User: The target is an SMI1/KNR4 family protein from Actinomycetes: MARDDIAEFARITGVVPGTAGPALPWGDTRAAYGLDLPADYRAFVDAYGPGTVGSRLTPLIPLPPYGVGTGVAALGPVLDVAAEIGALLRGLREKYPEAFPYFFHPEAGGLLAWGGGVGGEQCFWLTEDVDPDAWPVVVWDRADWRRYDMGMVALLNRALGRQDAFLDELVGPRHGEPLWNPER

The starting design is a 70-residue minibinder: MTVEEKLIELMEKYPDTKESAEEILRMRDEGELDMENIKKVARKFKKKYAGQLEILDFLSESLYKLHVEQ

In silico complex, binder last:
């Protein structure tokens, strides 16, 4: 559940939740943008705001500097970035379909980007279900694609817990680095 | 435009990509463009060019294109 995953993120990182910026009006996102976002993502944004996971992974967060505006309008720039990532990768799939075995949002059921790593990794939700809490995470490390039947925050916890070698480089060095670095 | 011509343009814009571009062309010339070798090299580039998405995108596309063409 989202609360259990947030509590685990707090335990792993040592950063107390609830220090984030302004709360967002998540109830309006379907009307404004035609989709709802996962509960664990929404709780993470409200609890932690913008920042970097380890030294390498930056989630797309609808707060400054990435999101600007009041109310539901703060999501627009973040969803525009996700759509631009999707359009780029859709173009590559058209040229190299063997290497890109997914559709990309706003294509029906396509991958919706939620974060990027400094090594050029991309993290997505696979938006096949009408319930966003059922969306798996998909990670592309520029060589392989991996699907994880879990939410974003559970994936972050798996990566930071060093429970998956594919995710080790996504979140950065194995020792000495802060595990959550708030943007401010 | 050929992959070689594209890699020359990359090296002109980003001189520190010369060694990587030459490695890609060597892999082509030696028949080493199977997916296992491509994955190994892509992970090397990921470490070398961390934070430089334009370079990573260009090198990745060059590898995919050469793989398809072989």
């Amino acid at each position: 559940m989202a609360r259990d995953d947030i509590a685990e993120f707090a335990r792993i990182t040592g950063v107390v939740p609830g220090t984030a910026g302004p709360a967002l009006p998540w109830g309006d996102t379907r009307a404004a943008y035609g989709l709802d976002l996962p509960a664990d993502y929404r709780a993470f944004v409200d609890a932690y705001g913008p920042g970097t996971v380890g030294s390498r992974l930056t989630p797309l967060i609808p707060l400054p500097p990435y999101g600007v505006g009041t109310g539901v309008a703060a999501l627009g720039p973040v969803l525009d970035v996700a759509a631009e990532i999707g359009a780029l990768l859709r173009g590559l799939r058209e040229k190299y379909p063997e290497a890109f075995p997914y559709f990309f949002h706003p294509e029906a059921g396509g991958l919706l980007a939620w974060g990027g790593g400094v090594g050029g990794e991309q993290c997505f939700w696979l938006t096949e279900d009408v319930d966003p809490d059922a969306w798996p995470v998909v990670v592309w490390d520029r060589a392989d694609w991996r699907r994880y039947d879990m939410g974003m925050v559970a994936l972050l916890n798996r990566a930071l817990g060093r429970q998956d070698a594919f995710l080790d480089e996504l979140v950065g060095p194995r020792h000495g680095e802060p595990l959550w670095n708030p943007e401010r | 435009m050929t992959v070689e011509e594209k890699l020359i343009e990359l090296m002109e814009k980003y001189p520190d990509t010369k060694e990587s571009a030459e490695e890609i062309l060597r892999m082509r010339d030696e028949g080493e463009l199977d997916m296992e070798n491509i994955k190994k090299v892509a992970r090397k580039f990921k470490k070398k060019y961390a934070g430089q998405l334009e370079i990573l995108d260009f090198l990745s596309e060059s590898l995919y294109k050469l793989h398809v063409e072989q």

Where does it sit?

Expert: Binder helix 3 offers lysines and an arginine to the target's acidic Glu121, Asp141, Asp144 and Glu169. Helix 4 lies against target Arg142 and a largely nonpolar patch around Tyr96, Ala99 and Phe100. All structures and outcomes here are predicted rather than measured, so real binding may differ.

User: What does Lys39His/Tyr64Leu/Lys65Glu do to the binder?

Expert: The modelled interaction gets much stronger, and this mutant becomes the working design. On helix 3, His39 trades a salt bridge with target Asp144 for a hydrogen bond to the Ala143 backbone. On helix 4, Leu64 keeps target Tyr96 and Ala99 but gives up Phe100, Trp140 and a hydrogen bond to the Arg142 backbone, while Glu65 only grazes Tyr96.

Elsewhere, binder Met35 settles against target Glu98 and Ala99, and binder Ala42 against Ala143, though the binder's Lys46 and Gly51 lose contacts. A smaller residue at 64 may let the helices reseat, but no substitution can be credited alone.

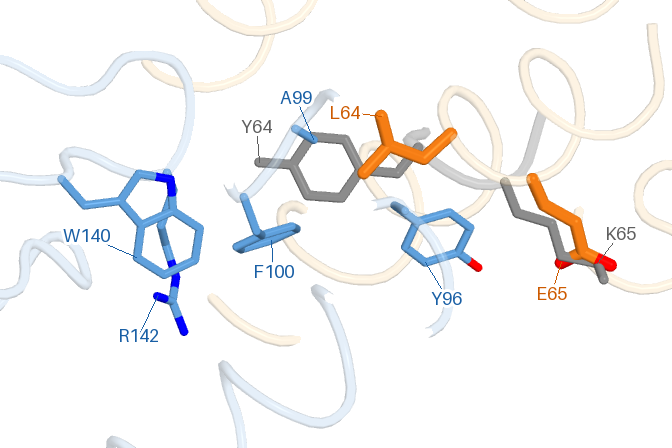
Tyr64Leu/Lys65Glu, with old side chains gray, new ones orange, and target Tyr96, Ala99, Phe100, Trp140 and Arg142 blue. Each close-up shows one of several predicted models, with close polar atoms joined by dashes; a bond that most other predictions lack is treated as absent in the text.

User: How about His39Leu/Glu65Gln?

Expert: This pair strengthens the modelled interaction and is carried forward. Leu39 loses the hydrogen bond and merely brushes target Ala143, which binder Ala42 also stops pressing against. Gln65 stays at the fringe of target Tyr96. These contacts don't explain the gain.

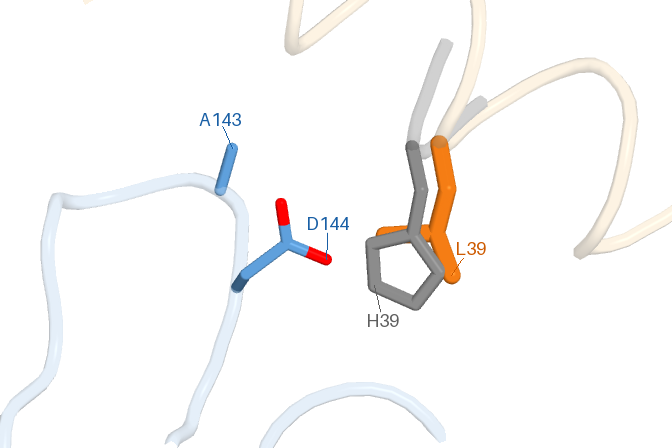
His39Leu beside target Ala143 and Asp144.

User: What happens with Met35Leu/Leu39Lys/Glu54Asp?

Expert: The modelled interaction becomes much weaker, so the working design stays. Lys39 restores the salt bridge to target Asp144, but Leu35 on helix 3 reaches only target Glu98, losing Ala99. Position 54 has no steady contact either way. Binder Arg43 and Leu53 also lose packing against target Asp144 and Arg142, respectively. The recovered charge pair apparently cannot make up for the lost fit.

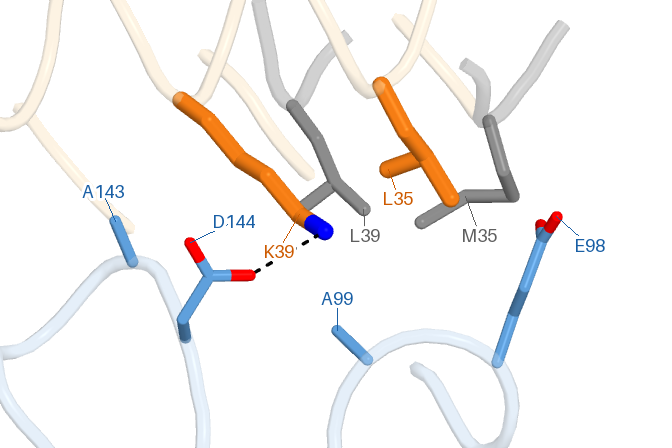
Met35Leu/Leu39Lys with target Glu98, Ala99, Ala143 and Asp144.

User: And Leu64Tyr/Gln65Met?

Expert: It weakens the modelled interaction and is not kept. Tyr64 adds target Phe100 to leucine's contacts, and Met65 rests against target Tyr96, which glutamine hardly reaches. More contact does not mean a better design here, and the reason is unclear.

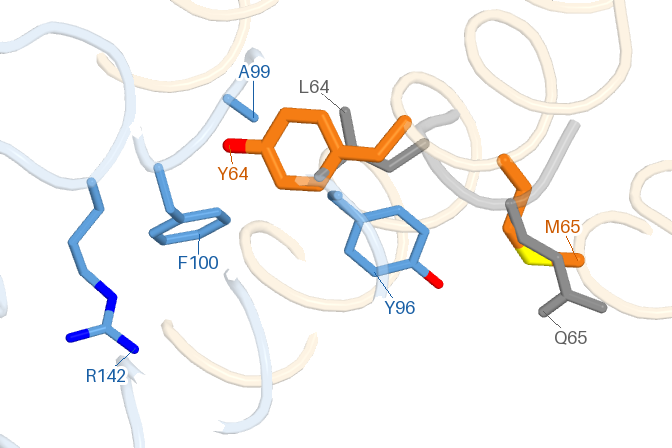
Leu64Tyr/Gln65Met with target Tyr96, Ala99, Phe100 and Arg142.

User: What about Leu53Lys/Glu61Leu/His67Tyr?

Expert: The modelled interaction is far weaker. The mutant cannot be placed reliably, so only the old contacts offer clues. Along helix 4, Leu53 lies against target Gly120 and Arg142, Glu61 pairs with target Lys95 and hydrogen-bonds to Tyr96, and His67 hydrogen-bonds to target Glu98. Lysine may be repelled by Arg142, and leucine cannot make glutamate's polar bonds.

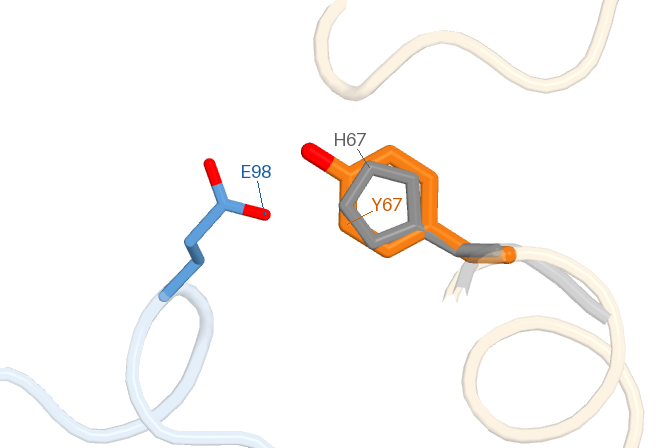
His67Tyr near target Glu98, with the mutant laid onto the working design's pose.

User: How does Gly51Glu/Leu53Gln fare?

Expert: It gives a much weaker modelled interaction, with no dependable placement. Gly51, in the loop before helix 4, skims target Val118 and Gly119. A side chain there may crowd the target or strain the loop, while glutamine at 53 would put a polar group where leucine meets target Gly120 and Arg142.

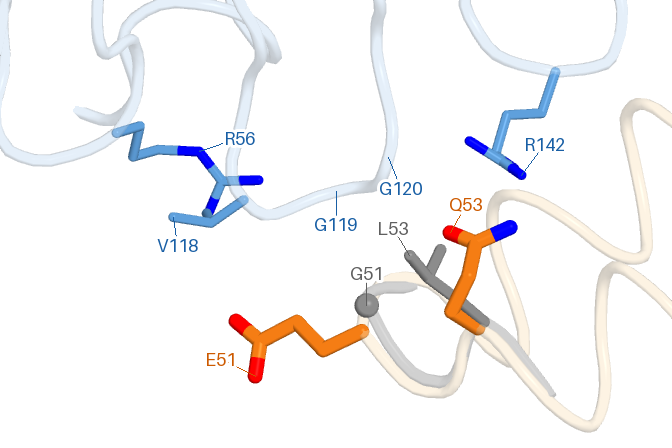
Gly51Glu/Leu53Gln overlaid on the working design's pose, with target Arg56, Val118, Gly119, Gly120 and Arg142.

User: What comes of Leu39Asn/Leu64Gln?

Expert: The modelled interaction weakens sharply, and the binder's position becomes uncertain. Both substitutions replace nonpolar side chains with amides. Leu39 hardly reaches target Ala143, whereas Leu64 covers target Tyr96 and Ala99, so losing hydrophobic packing at 64 is the likelier cause, though it is not isolated.

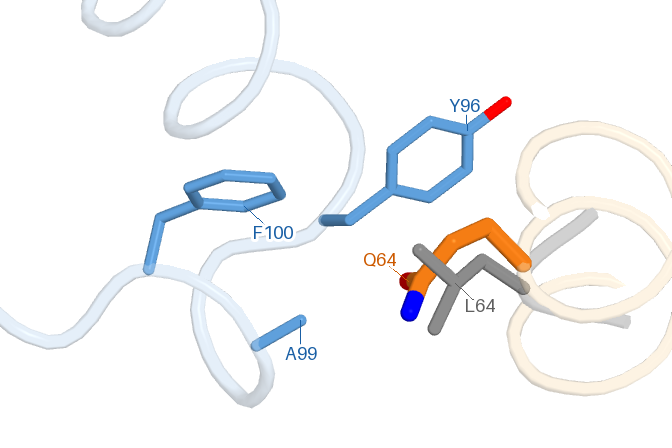
Leu64Gln superimposed on the working design's pose, with target Tyr96, Ala99 and Phe100.

User: And Met35Arg/Leu53Thr?

Expert: This makes the modelled interaction much weaker, leaving no trustworthy arrangement. Arginine could in principle pair with target Glu98, but it may sacrifice methionine's fit against that residue and Ala99. Threonine, shorter and more polar than leucine, may fall short of target Gly120 and Arg142.

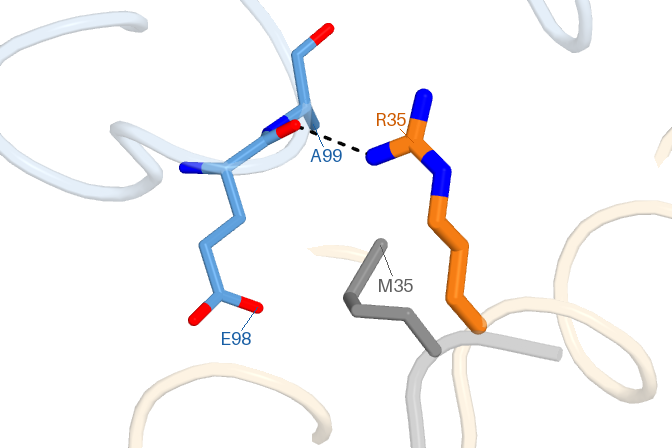
Met35Arg with target Glu98 and Ala99.

User: What is the effect of Glu61Gln/Leu64Phe/His67Asn?

Expert: The modelled interaction gets far weaker, and where the mutant sits is unclear. All three positions are on helix 4. Glutamine at 61 lacks the charge that pairs with target Lys95, and asparagine at 67 may be too short to keep the hydrogen bond to target Glu98. Phenylalanine at 64 is still nonpolar, but its rigid ring may fit target Tyr96 and Ala99 less well than leucine does. Any of these could contribute.

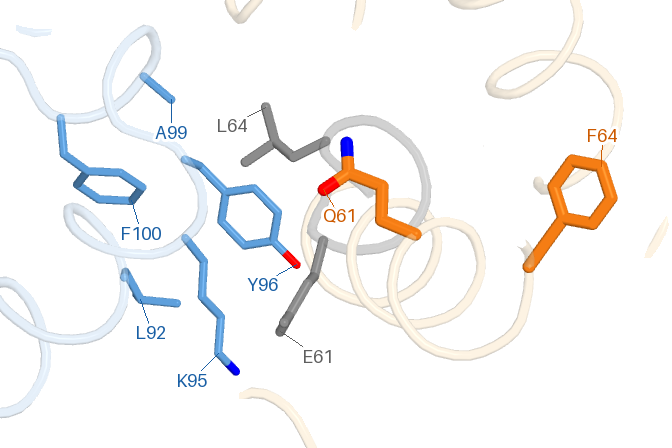
Glu61Gln/Leu64Phe laid onto the working design's pose, with target Leu92, Lys95, Tyr96, Ala99 and Phe100.

User: What does His67Arg do?

Expert: The modelled interaction gets stronger, and Arg67 joins the working design. Near the end of helix 4, histidine touches and hydrogen-bonds to target Glu98, whereas arginine forms a salt bridge with it. Binder Leu56 also gains packing against target Arg142. Histidine is mostly uncharged at neutral pH, so arginine's longer side chain and charged guanidinium group plausibly suit the carboxylate better.

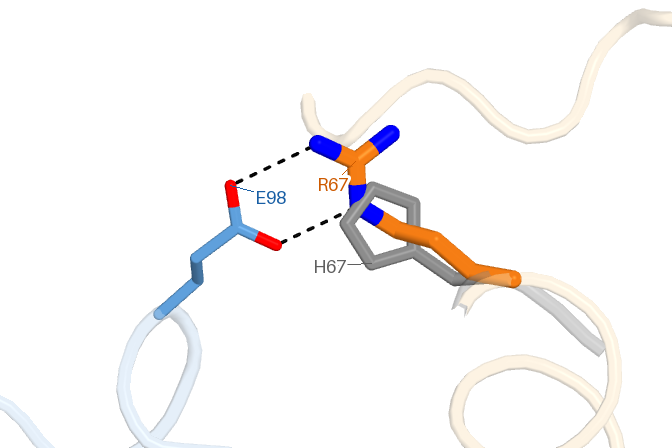
His67Arg beside target Glu98.

User: And Arg67Lys?

Expert: It leaves the modelled interaction much weaker, so arginine stays. Lysine still forms a salt bridge with target Glu98, but the binder shifts and its Leu56 loses contact with target Arg142. Positive charge alone is apparently not enough. Arginine's flat guanidinium can offer a carboxylate paired hydrogen bonds, which may hold helix 4 in a position that lysine's single amino group cannot.

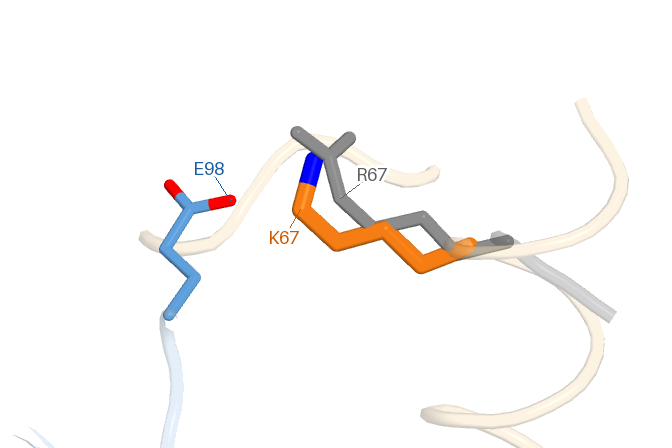
Arg67Lys beside target Glu98.

User: How does Leu39Val/Ala42Ile/Leu64Ser turn out?

Expert: The modelled interaction weakens greatly, and no reliable complex emerges. Leu39 and Ala42 on helix 3 only brush target Ala143, but their replacements branch close to the backbone, which helices tend to disfavor. Serine at 64 is small and polar, and probably leaves target Tyr96 and Ala99 uncovered. That fits the earlier mutant containing Gln64, although neither changes this position alone.

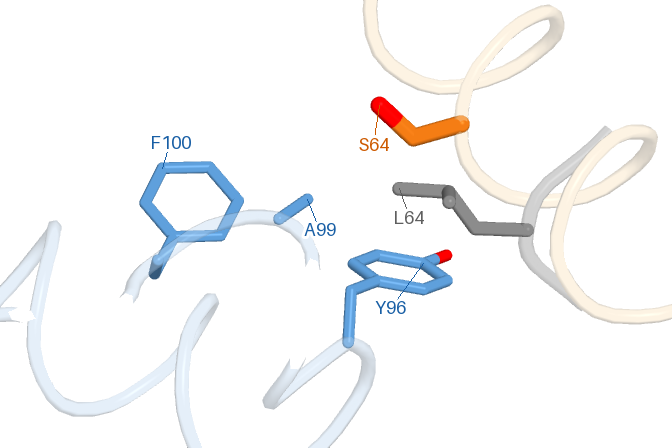
Leu64Ser with target Tyr96, Ala99 and Phe100.

User: What about Met35Leu/Asp57Phe/Val68Leu?

Expert: A far weaker modelled interaction results, with the binder's placement in doubt. On helix 4, phenylalanine cannot replace the salt bridge from Asp57 to target Arg142, and leucine adds bulk where Val68 already rests on target Tyr96. Met35Leu also appears in the earlier mutant that loses contact with target Ala99, so methionine's flexible reach may matter too.

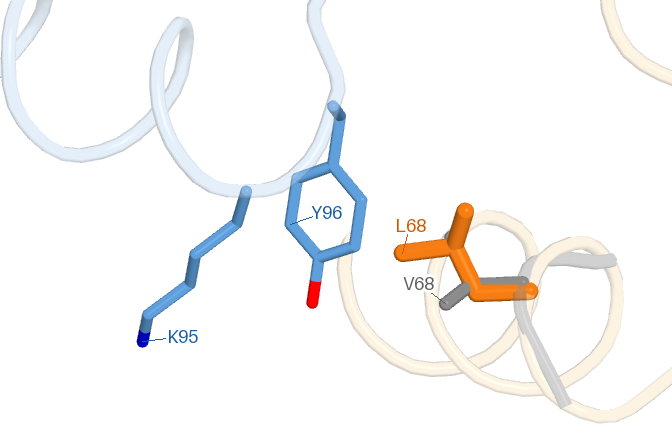
Val68Leu overlaid on the working design's pose, with target Lys95 and Tyr96.

User: What happens with Gly51Tyr/Leu53Gln/Glu61Val?

Expert: The modelled interaction is much weaker, and the new contacts cannot be read with any certainty. Tyrosine puts a large ring in the loop next to target Val118 and Gly119. Glutamine again replaces the leucine that lies on target Gly120 and Arg142, and valine at 61 cannot keep the hydrogen bond to target Tyr96. Crowding and lost contacts are both plausible causes.

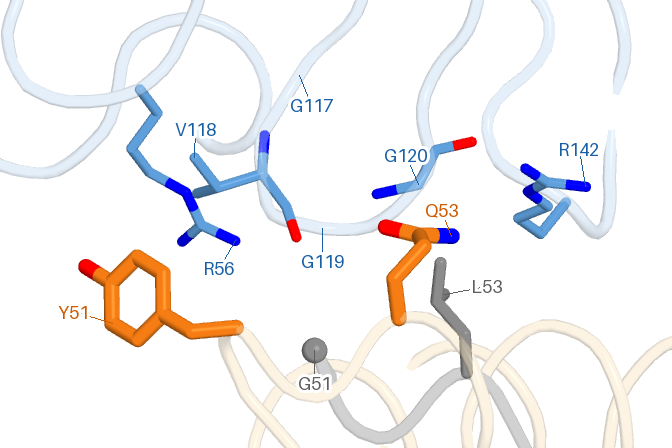
Gly51Tyr/Leu53Gln with target Arg56, Gly117, Val118, Gly119, Gly120 and Arg142.

User: And Lys46Arg/Glu61Tyr?

Expert: Together they make the modelled interaction far weaker. On helix 3, Arg46 keeps the salt bridge to target Glu121 and hydrogen-bonds to the Asp141 backbone, but comes close to the like charge of target Arg56. Tyr61 leans on target Leu92 instead of bonding to Tyr96. Binder Gln65 picks up a hydrogen bond to that tyrosine, while binder Leu56 loses target Arg142. Repulsion at 46, the loss of glutamate at 61, or both may outweigh the new bonds.

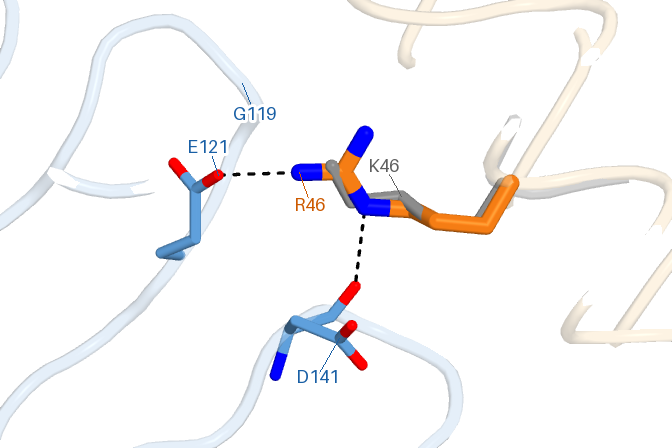
Lys46Arg with target Gly119, Glu121 and Asp141.

User: How about Gly51Thr/Asp57Tyr?

Expert: This pair sharply weakens the modelled interaction and gives no dependable placement. Threonine adds a branched side chain beside target Val118 and Gly119, where the loop may need glycine's small size or flexibility. Tyrosine at 57 removes the negative charge facing target Arg142. The two effects cannot be separated.

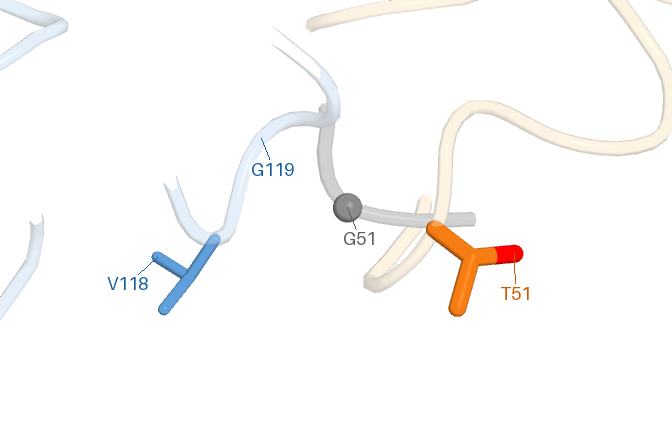
Gly51Thr superimposed on the working design's pose, with target Val118 and Gly119.

User: Which design comes out best?

Expert: The working design carrying Lys39Leu/Tyr64Leu/Lys65Gln/His67Arg relative to the start. Its modelled interaction is much stronger than the starting design's, and its interface is predicted with confidence.

Its sequence is: MTVEEKLIELMEKYPDTKESAEEILRMRDEGELDMENILKVARKFKKKYAGQLEILDFLSESLLQLRVEQ

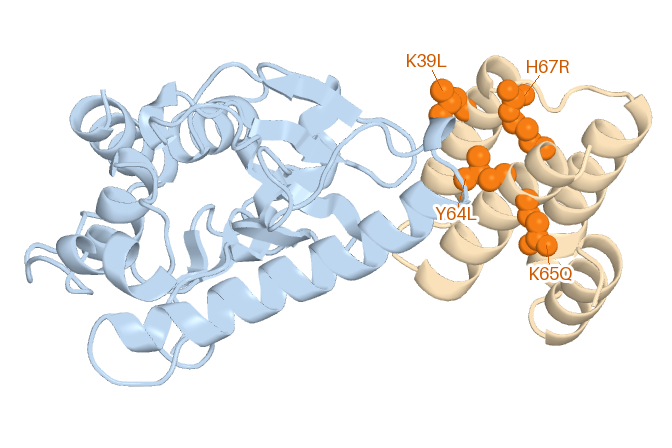
The whole final complex, with the target pale blue, the binder pale orange, and the side chains that differ from the start as orange spheres.

User: What does this target want from a binder?

Expert: The predictions favor nonaromatic, nonpolar side chains flanked by matched charges. Binder Met35, Leu64 and Val68 cover the target's surface around Tyr96 and Ala99, while binder Leu53 and Leu56 lie against target Arg142. Binder Arg43, Lys46, Asp57 and Arg67 pair with target Asp144, Glu121, Arg142 and Glu98, respectively, and binder Glu61 hydrogen-bonds to target Tyr96. At the rim, positions 39 and 65 do well with uncharged residues that make little contact.

The clearest predicted preference is arginine at 67 over histidine or lysine, since only that position is changed alone. More tentatively, the predictions favor keeping Met35 and Gly51, and avoiding polar residues at 53, polar or aromatic ones at 64, loss of the acids at 57 and 61, and an arginine at 46 that approaches target Arg56.